# Editing a minibinder against CcmA

Our target was the bacterial cytochrome c biogenesis ATP-binding export protein CcmA.

Target sequence: MRGGRTVFAHLDFALAPGEALLLRGPNGSGKSSLLLLLAGLIPRAGGTLLWEGETVDPRAPDWHARFHFVGHADGASRVLTVAENLRFLAGLAGGGDVEAALSAFDLAELADRPVRWLSAGQKRRLALARLLLVPRPLWLLDEPAVGLDAARRRRLEDHIREHRARGGICVVASHGDVALDDPLVLDFGEAA

Starting binder: PSLIEEAELLLSMAKFYRDKGDYKKLEIVKDNLRKVKRFIEDEGLNTPEYKDVYQRIKEVLAQ

The two are predicted to dock like this:
Amino acid sequence: MRGGRTVFAHLDFALAPGEALLLRGPNGSGKSSLLLLLAGLIPRAGGTLLWEGETVDPRAPDWHARFHFVGHADGASRVLTVAENLRFLAGLAGGGDVEAALSAFDLAELADRPVRWLSAGQKRRLALARLLLVPRPLWLLDEPAVGLDAARRRRLEDHIREHRARGGICVVASHGDVALDDPLVLDFGEAA
Amino acid sequence: PSLIEEAELLLSMAKFYRDKGDYKKLEIVKDNLRKVKRFIEDEGLNTPEYKDVYQRIKEVLAQ
Repeated sequence: MRGGRTVFAHLDFALAPGEALLLRGPNGSGKSSLLLLLAGLIPRAGGTLLWEGETVDPRAPDWHARFHFVGHADGASRVLTVAENLRFLAGLAGGGDVEAALSAFDLAELADRPVRWLSAGQKRRLALARLLLVPRPLWLLDEPAVGLDAARRRRLEDHIREHRARGGICVVASHGDVALDDPLVLDFGEAA
Repeated sequence: PSLIEEAELLLSMAKFYRDKGDYKKLEIVKDNLRKVKRFIEDEGLNTPEYKDVYQRIKEVLAQ
């Protein structure tokens, strides 16, 4: 099973089950743009996206059900509690494991806390908890360790490892603060 | 995101699920809209932007 094939301005790559792609390079080099393009959040200039050998419409709901996208924005409702945010997302996905998501980044003690009262780091942990709420084969992670302490960074690395062990695929934009086992690397550090 | 941006997203989602006839997900979105409406009321948020989204939330909830 292959996760997909993406083309980005003369880029061509493919990922098999269990593989990770590390996007390296300075800010503004195209890493976040590639993730947004894969998520269907910006239009592409050309090329094709394949999932298991089939052409994908990046804007279609059935494609959006194949992945989690965790970007810079936390995306959580500020009027809801931590648990209410997770239940809302699970409801839209047709189900989910709120307890697994709460446990993923040690949020159980914050479950009844309104999101507007969370620290930036706690909001980041909530955004990442979505990865464990609903199983999805592809994870698109934009600087996922930013705002995490060392313990939570290790939790993220363990979750990625477990995801990959089950055949999951991830694409991670990082400046080296997330340790990935044997990743494929795409370097965006183009010369001036 | 700001509360205005959150309300706008929820209103768009409600229209999307209503247009698709996905009334199960529409009710999930409406539950969230009720909580946003309650928050606007409780906090006394009455700028023109909040008055606009508040009225639009009421219209969606009345459907």

Every structure and binding effect you will meet here came from computation, with nothing measured.

## I28→V and Y50→I

We began with the starting binder as our incumbent, the design to beat. Its I28, on helix 2, rested against the target's F88, G91 and L92, while Y50, on helix 3, had no lasting target contact.

The variant was predicted to bind far more loosely. It had no reliable placement, so contacts could not tell us why.

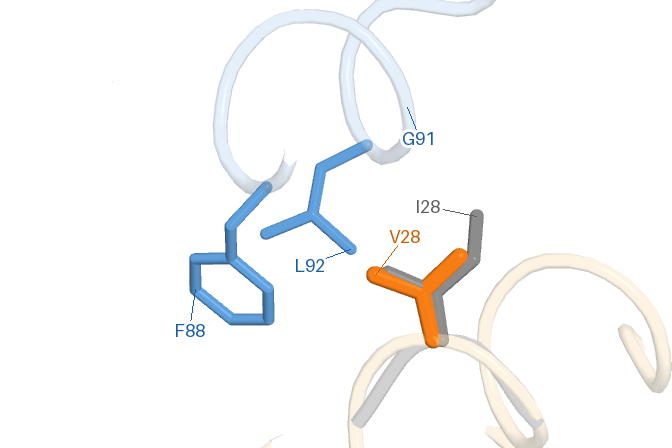
I28→V, overlaid on the incumbent's pose, by target F88, G91 and L92, with the old side chain gray, the new orange and the target blue. Each close-up shows one of several predicted models, with close polar atoms joined by dashes; the text goes by what most predictions agree on, which may be fewer bonds.

## E6→S and Y17→E

On helix 1, E6 hydrogen-bonded to the target's S77 and the backbone of R78, and Y17 leaned on target L92.

Modeling suggested much weaker binding, with no trustworthy pose. Serine may have been too short for those bonds, and glutamate poorly suited to a leucine neighbor.

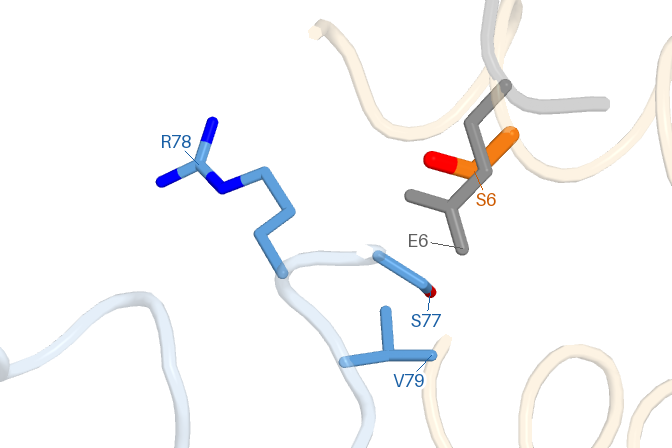
E6→S beside target S77, R78 and V79.

## E6→Y and V29→M

Here tyrosine replaced the hydrogen-bonding E6, and methionine replaced V29, which grazed target F88 and L92.

With both in place, expected affinity was far lower and the pose uncertain. An aromatic ring probably could not stand in for a carboxylate.

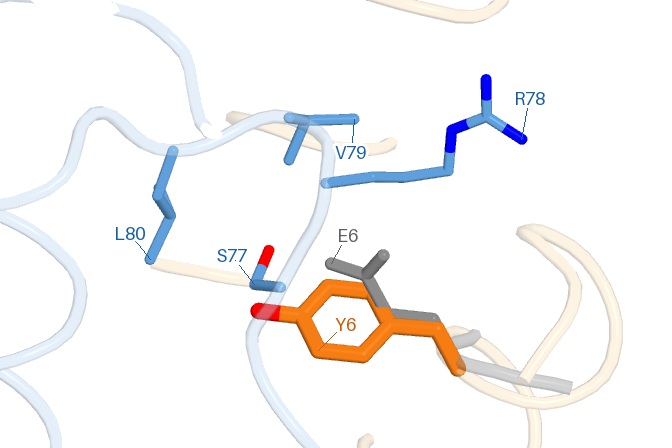
E6→Y, overlaid on the incumbent's pose, near target S77, R78, V79 and L80.

## L3→P, E6→W, K25→R and F39→E

Besides E6, this variant changed L3, which brushed target R78 and V79; K25, which touched L92 and hydrogen-bonded to its backbone; and F39, which lay against V79 and R116.

Predicted affinity fell sharply, and no dependable complex emerged. Proline could have disturbed helix 1, but any of these edits might have contributed.

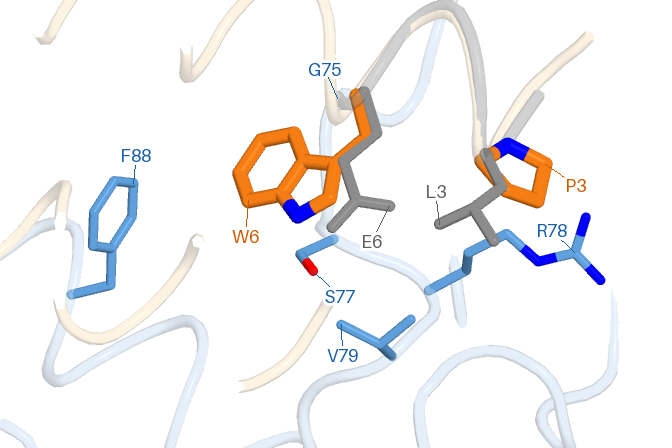
E6→W and L3→P, overlaid on the incumbent's pose, with target G75, S77, R78, V79 and F88.

## L3→Y and K35→R

L3 sat at the interface's fringe. K35, on helix 2, touched target L80 and formed a salt bridge with E84.

This binder was computed to be far looser than the incumbent, its position unresolved. Arginine kept the charge, so perhaps added bulk at either site was responsible.

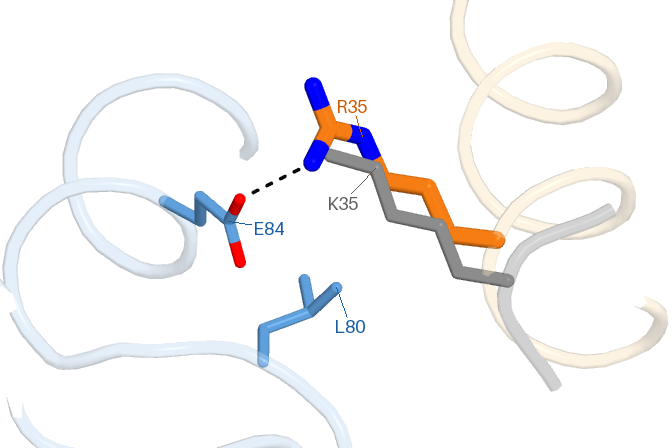
K35→R next to target L80 and E84.

## P1→M, L10→M, Y17→F and I28→V

The binder's P1 skimmed target A76 and R78. L10 met F88, Y17 met L92, and I28 touched both, along with G91.

The modeled complex suggested tighter binding, and this became the incumbent. M10, F17 and V28 kept their predecessors' partners, while M1 brushed target G75 and R78. The unedited M13 gained contact with target L92, and K35 nestled against E84.

The nonpolar side chains may have fitted better together around target F88 and L92. Notice that I28→V was tolerated here, which cast suspicion on Y50→I in our opening variant.

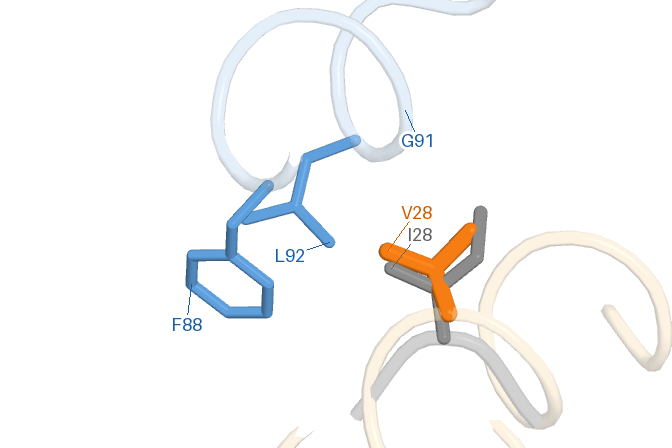
I28→V against target F88, G91 and L92.

## L3→I, E6→Q, K25→M and V29→I

The binder's L3 and V29 touched the target only lightly, whereas E6 and K25 both hydrogen-bonded to its backbone.

Once these edits were in, affinity was expected to be much lower, and the pose was unreliable. Glutamine lacks glutamate's charge and methionine cannot donate lysine's hydrogen bond, so both anchors may have suffered.

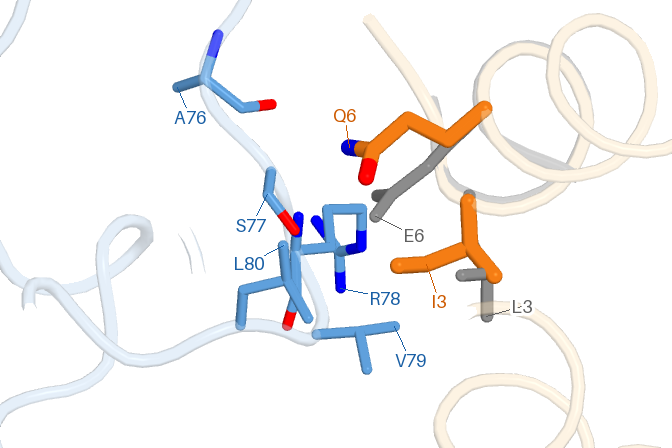
E6→Q and L3→I, overlaid on the incumbent's pose, along target A76 through L80.

## M1→F and K35→E

M1 lay at the edge, by target G75 and R78. K35 touched target L80 and paired with E84.

Predicted affinity dropped steeply, leaving no credible placement. Putting one negative charge opposite another was a plausible cause.

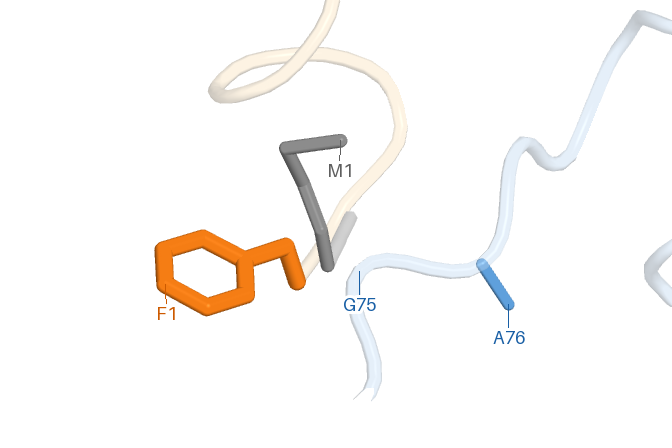
M1→F, overlaid on the incumbent's pose, near target G75 and A76.

## E6→S, K25→R, V29→L and V36→M

Both backbone-bonding residues changed again, along with V29, at the margin of target F88 and L92, and V36, which just reached V79.

The prediction was a far looser binder without a settled pose. Losing E6 was again a suspect, though the enlarged valine positions could also have crowded the interface.

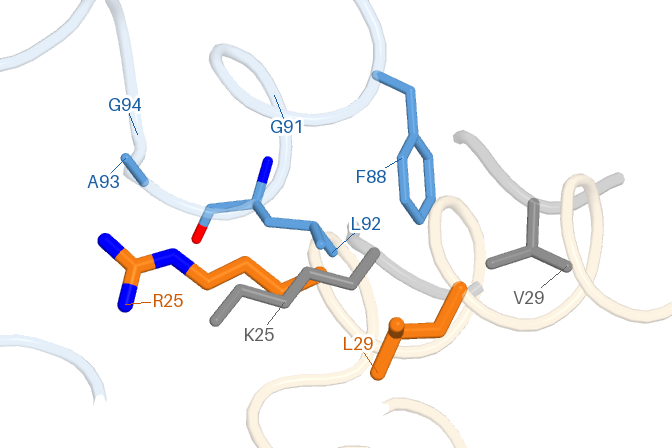
K25→R and V29→L by target F88, G91, L92, A93 and G94.

## S2→N and K25→M

S2, in the binder's opening loop, glanced off target R78. K25 donated its hydrogen bond to the backbone of target L92.

Modeling indicated greatly loosened binding and could not place the binder with confidence. Methionine offers length without a donor, so I would suspect the missing bond, although S2→N was not cleared.

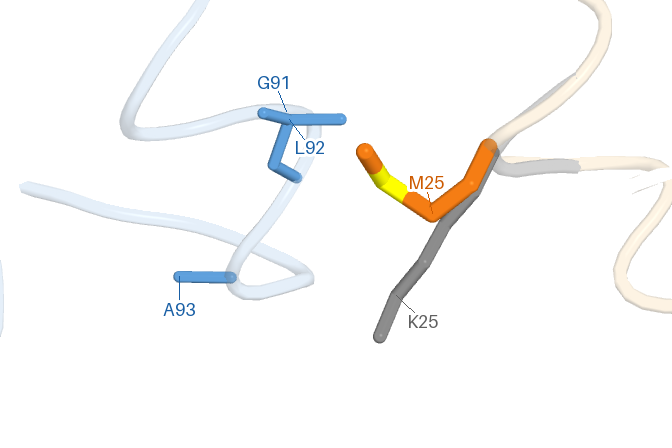
K25→M, overlaid on the incumbent's pose, beside target G91, L92 and A93.

## E6→W and N32→L

E6 engaged target S77 and R78, while N32, on helix 2, sat against L80 and F88.

With this pair, expected affinity was far lower and the docking doubtful. Leucine looked reasonable for such nonpolar neighbors, making the bulky replacement for E6 the likelier problem.

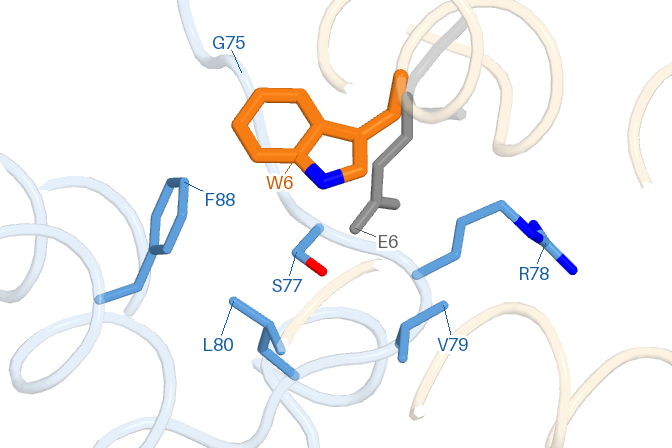
E6→W, overlaid on the incumbent's pose, among target G75, S77 through L80, and F88.

## M10→A, M13→I, V29→L and V36→I

The binder's M10 touched target F88, and M13 touched F88 and L92. V29 bordered the same pair, and V36 bordered V79.

Predicted affinity went down heavily, with no convincing pose. Alanine and the branched isoleucine may have left bare what the longer methionines had covered.

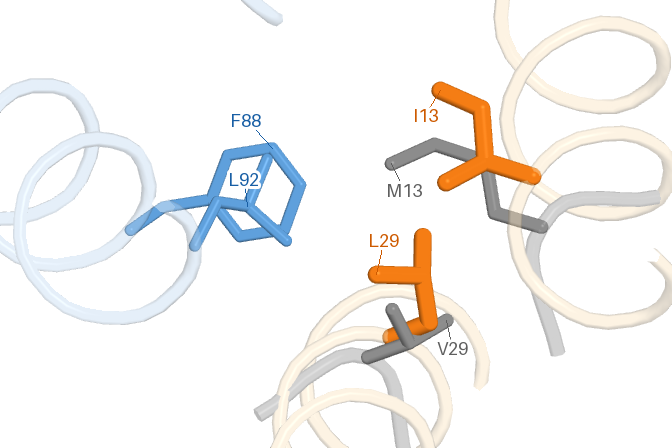
V29→L and M13→I around target F88 and L92.

## M1→Y, V28→L, K35→N and F39→W

M1 was peripheral. V28 fitted against target F88, G91 and L92, K35 against L80 and E84, and F39 against V79 and R116.

This variant was modeled as far looser, and its arrangement stayed unclear. Larger side chains and the loss of K35's charge were both possible reasons.

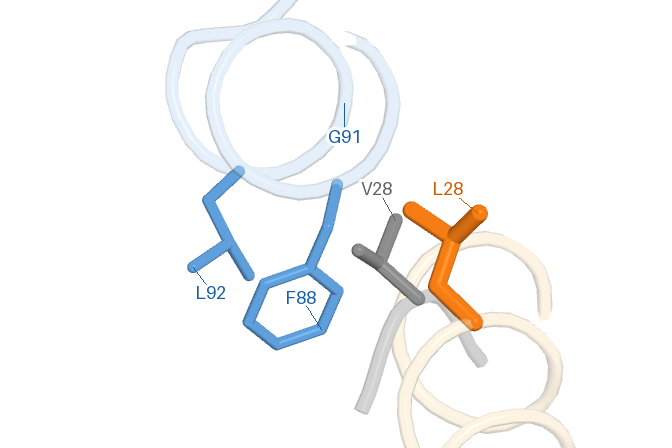
V28→L facing target F88, G91 and L92.

## V28→A and V29→H

These neighbors on helix 2 faced target F88 and L92, V28 closely and V29 only slightly.

The calculation suggested much weaker binding and gave no firm pose. Alanine may have left a gap, while histidine brought polarity to a greasy patch.

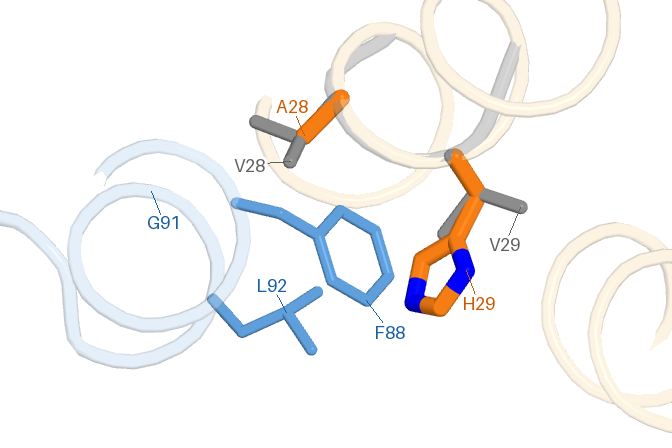
V28→A and V29→H, overlaid on the incumbent's pose, with target F88, G91 and L92.

## M1→P and N32→H

M1 lightly touched target G75 and R78, and N32 rested on L80 and F88.

Once these edits were in, affinity was expected to be higher, and we had a new incumbent. The restored P1 made a backbone hydrogen bond to target R78. H32 kept both partners, perhaps covering them better with its flat ring. Either edit could have helped. Interestingly, the binder's K35 lost its salt bridge to target E84, so that bridge appeared dispensable.

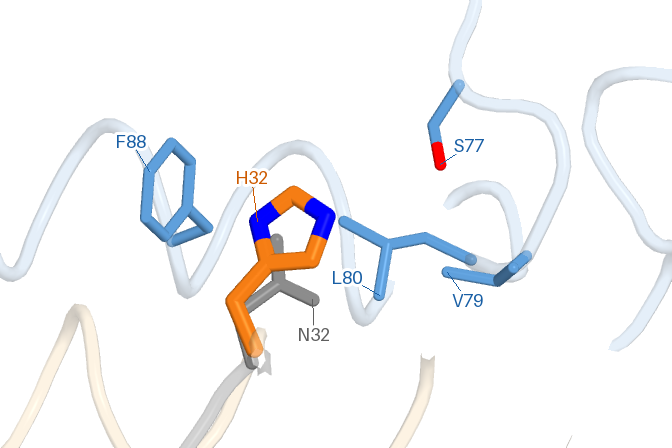
N32→H near target S77, V79, L80 and F88.

## E6→R and K35→F

E6 still bonded to target S77 and R78, and K35 still lay against L80 and E84.

Predicted affinity plunged, and the pose became uncertain. Arginine probably could not take over E6's role as an acceptor, and phenylalanine seemed an awkward neighbor for an acidic residue.

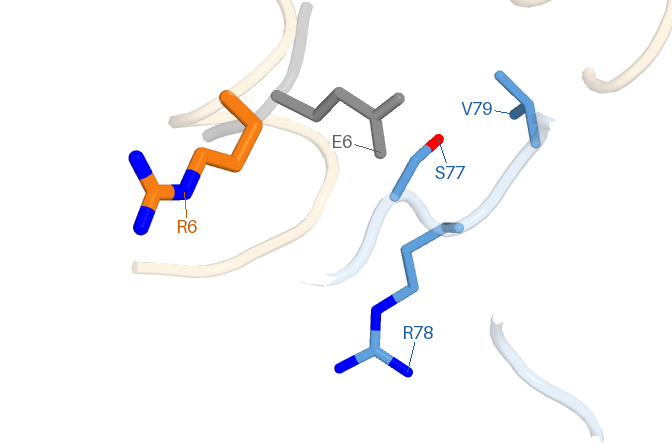
E6→R, overlaid on the incumbent's pose, beside target S77, R78 and V79.

## E6→L and K25→E

These edits replaced the residues that hydrogen-bonded to the target's backbone at R78 and L92, respectively.

The binder was predicted to be far looser, with no well-defined placement. Leucine's side chain cannot hydrogen-bond and glutamate's ordinarily cannot donate, so both links were probably lost.

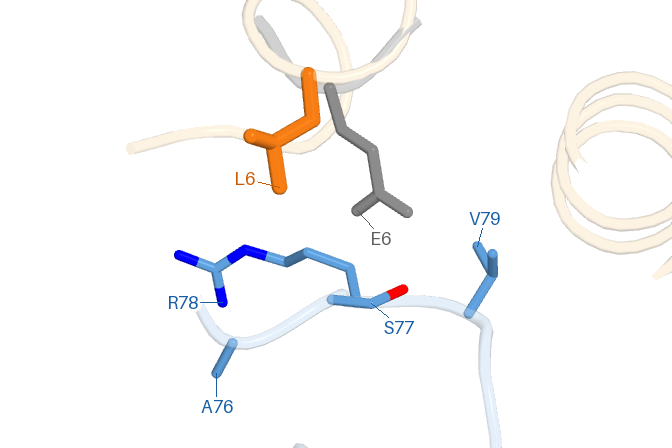
E6→L, overlaid on the incumbent's pose, along target A76 through V79.

## K25→R and H32→R

K25 touched target L92 and bonded to its backbone. H32 lay against target L80 and F88.

The modeled complex suggested tighter binding, and the variant became the incumbent. Both arginines kept the earlier contacts, and the binder's K35 now also reached target V79. Arginine may have suited both sites by combining a long packing surface with a hydrogen-bonding tip, though their contributions were not separated. The earlier variants carrying K25→R had probably been held back by their other edits.

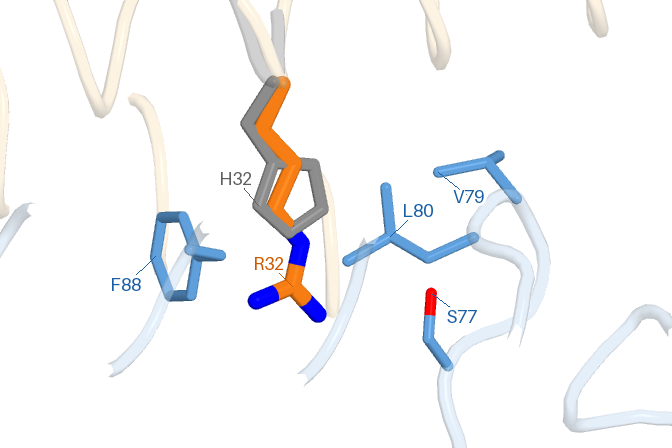
H32→R with target S77, V79, L80 and F88.

## The design and its target

That last variant was the best overall, with a confidently modeled interface and far stronger predicted binding than the start. It carried L10→M, Y17→F, K25→R, I28→V and N32→R.

Final binder: PSLIEEAELMLSMAKFFRDKGDYKRLEVVKDRLRKVKRFIEDEGLNTPEYKDVYQRIKEVLAQ

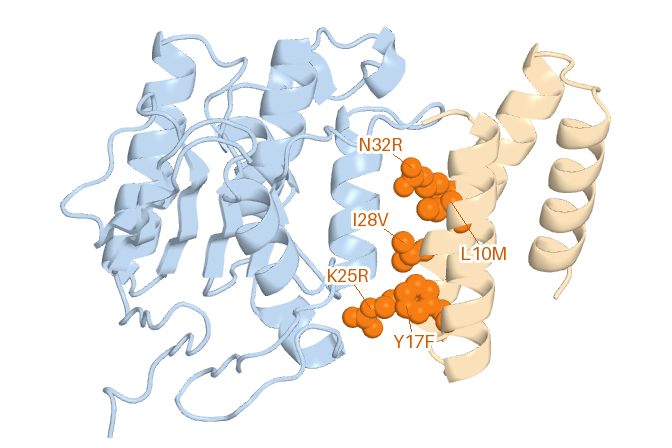
The final complex, with the target pale blue, the binder pale orange and side chains that differ from the start as orange spheres.

So what did this target want? Since edits always came in groups, these preferences are inferences. The predictions favored nonpolar cover for target F88, G91 and L92, supplied by the binder's M10, M13, F17 and a compact V28, with F39 and V36 against target V79.

They also favored a hydrogen-bonding anchor on each side of that patch: glutamate at binder position 6 for target S77 and R78, and arginine or lysine at 25 for the backbone of L92. At 32, against target L80 and F88, the improved designs accepted asparagine, histidine and finally arginine. At 35 they kept lysine, even without its salt bridge.

The predictions argued against replacing E6, K35 or V29, removing the donor at 25, or shrinking M10 or V28 to alanine. Every variant that did so had far weaker predicted binding.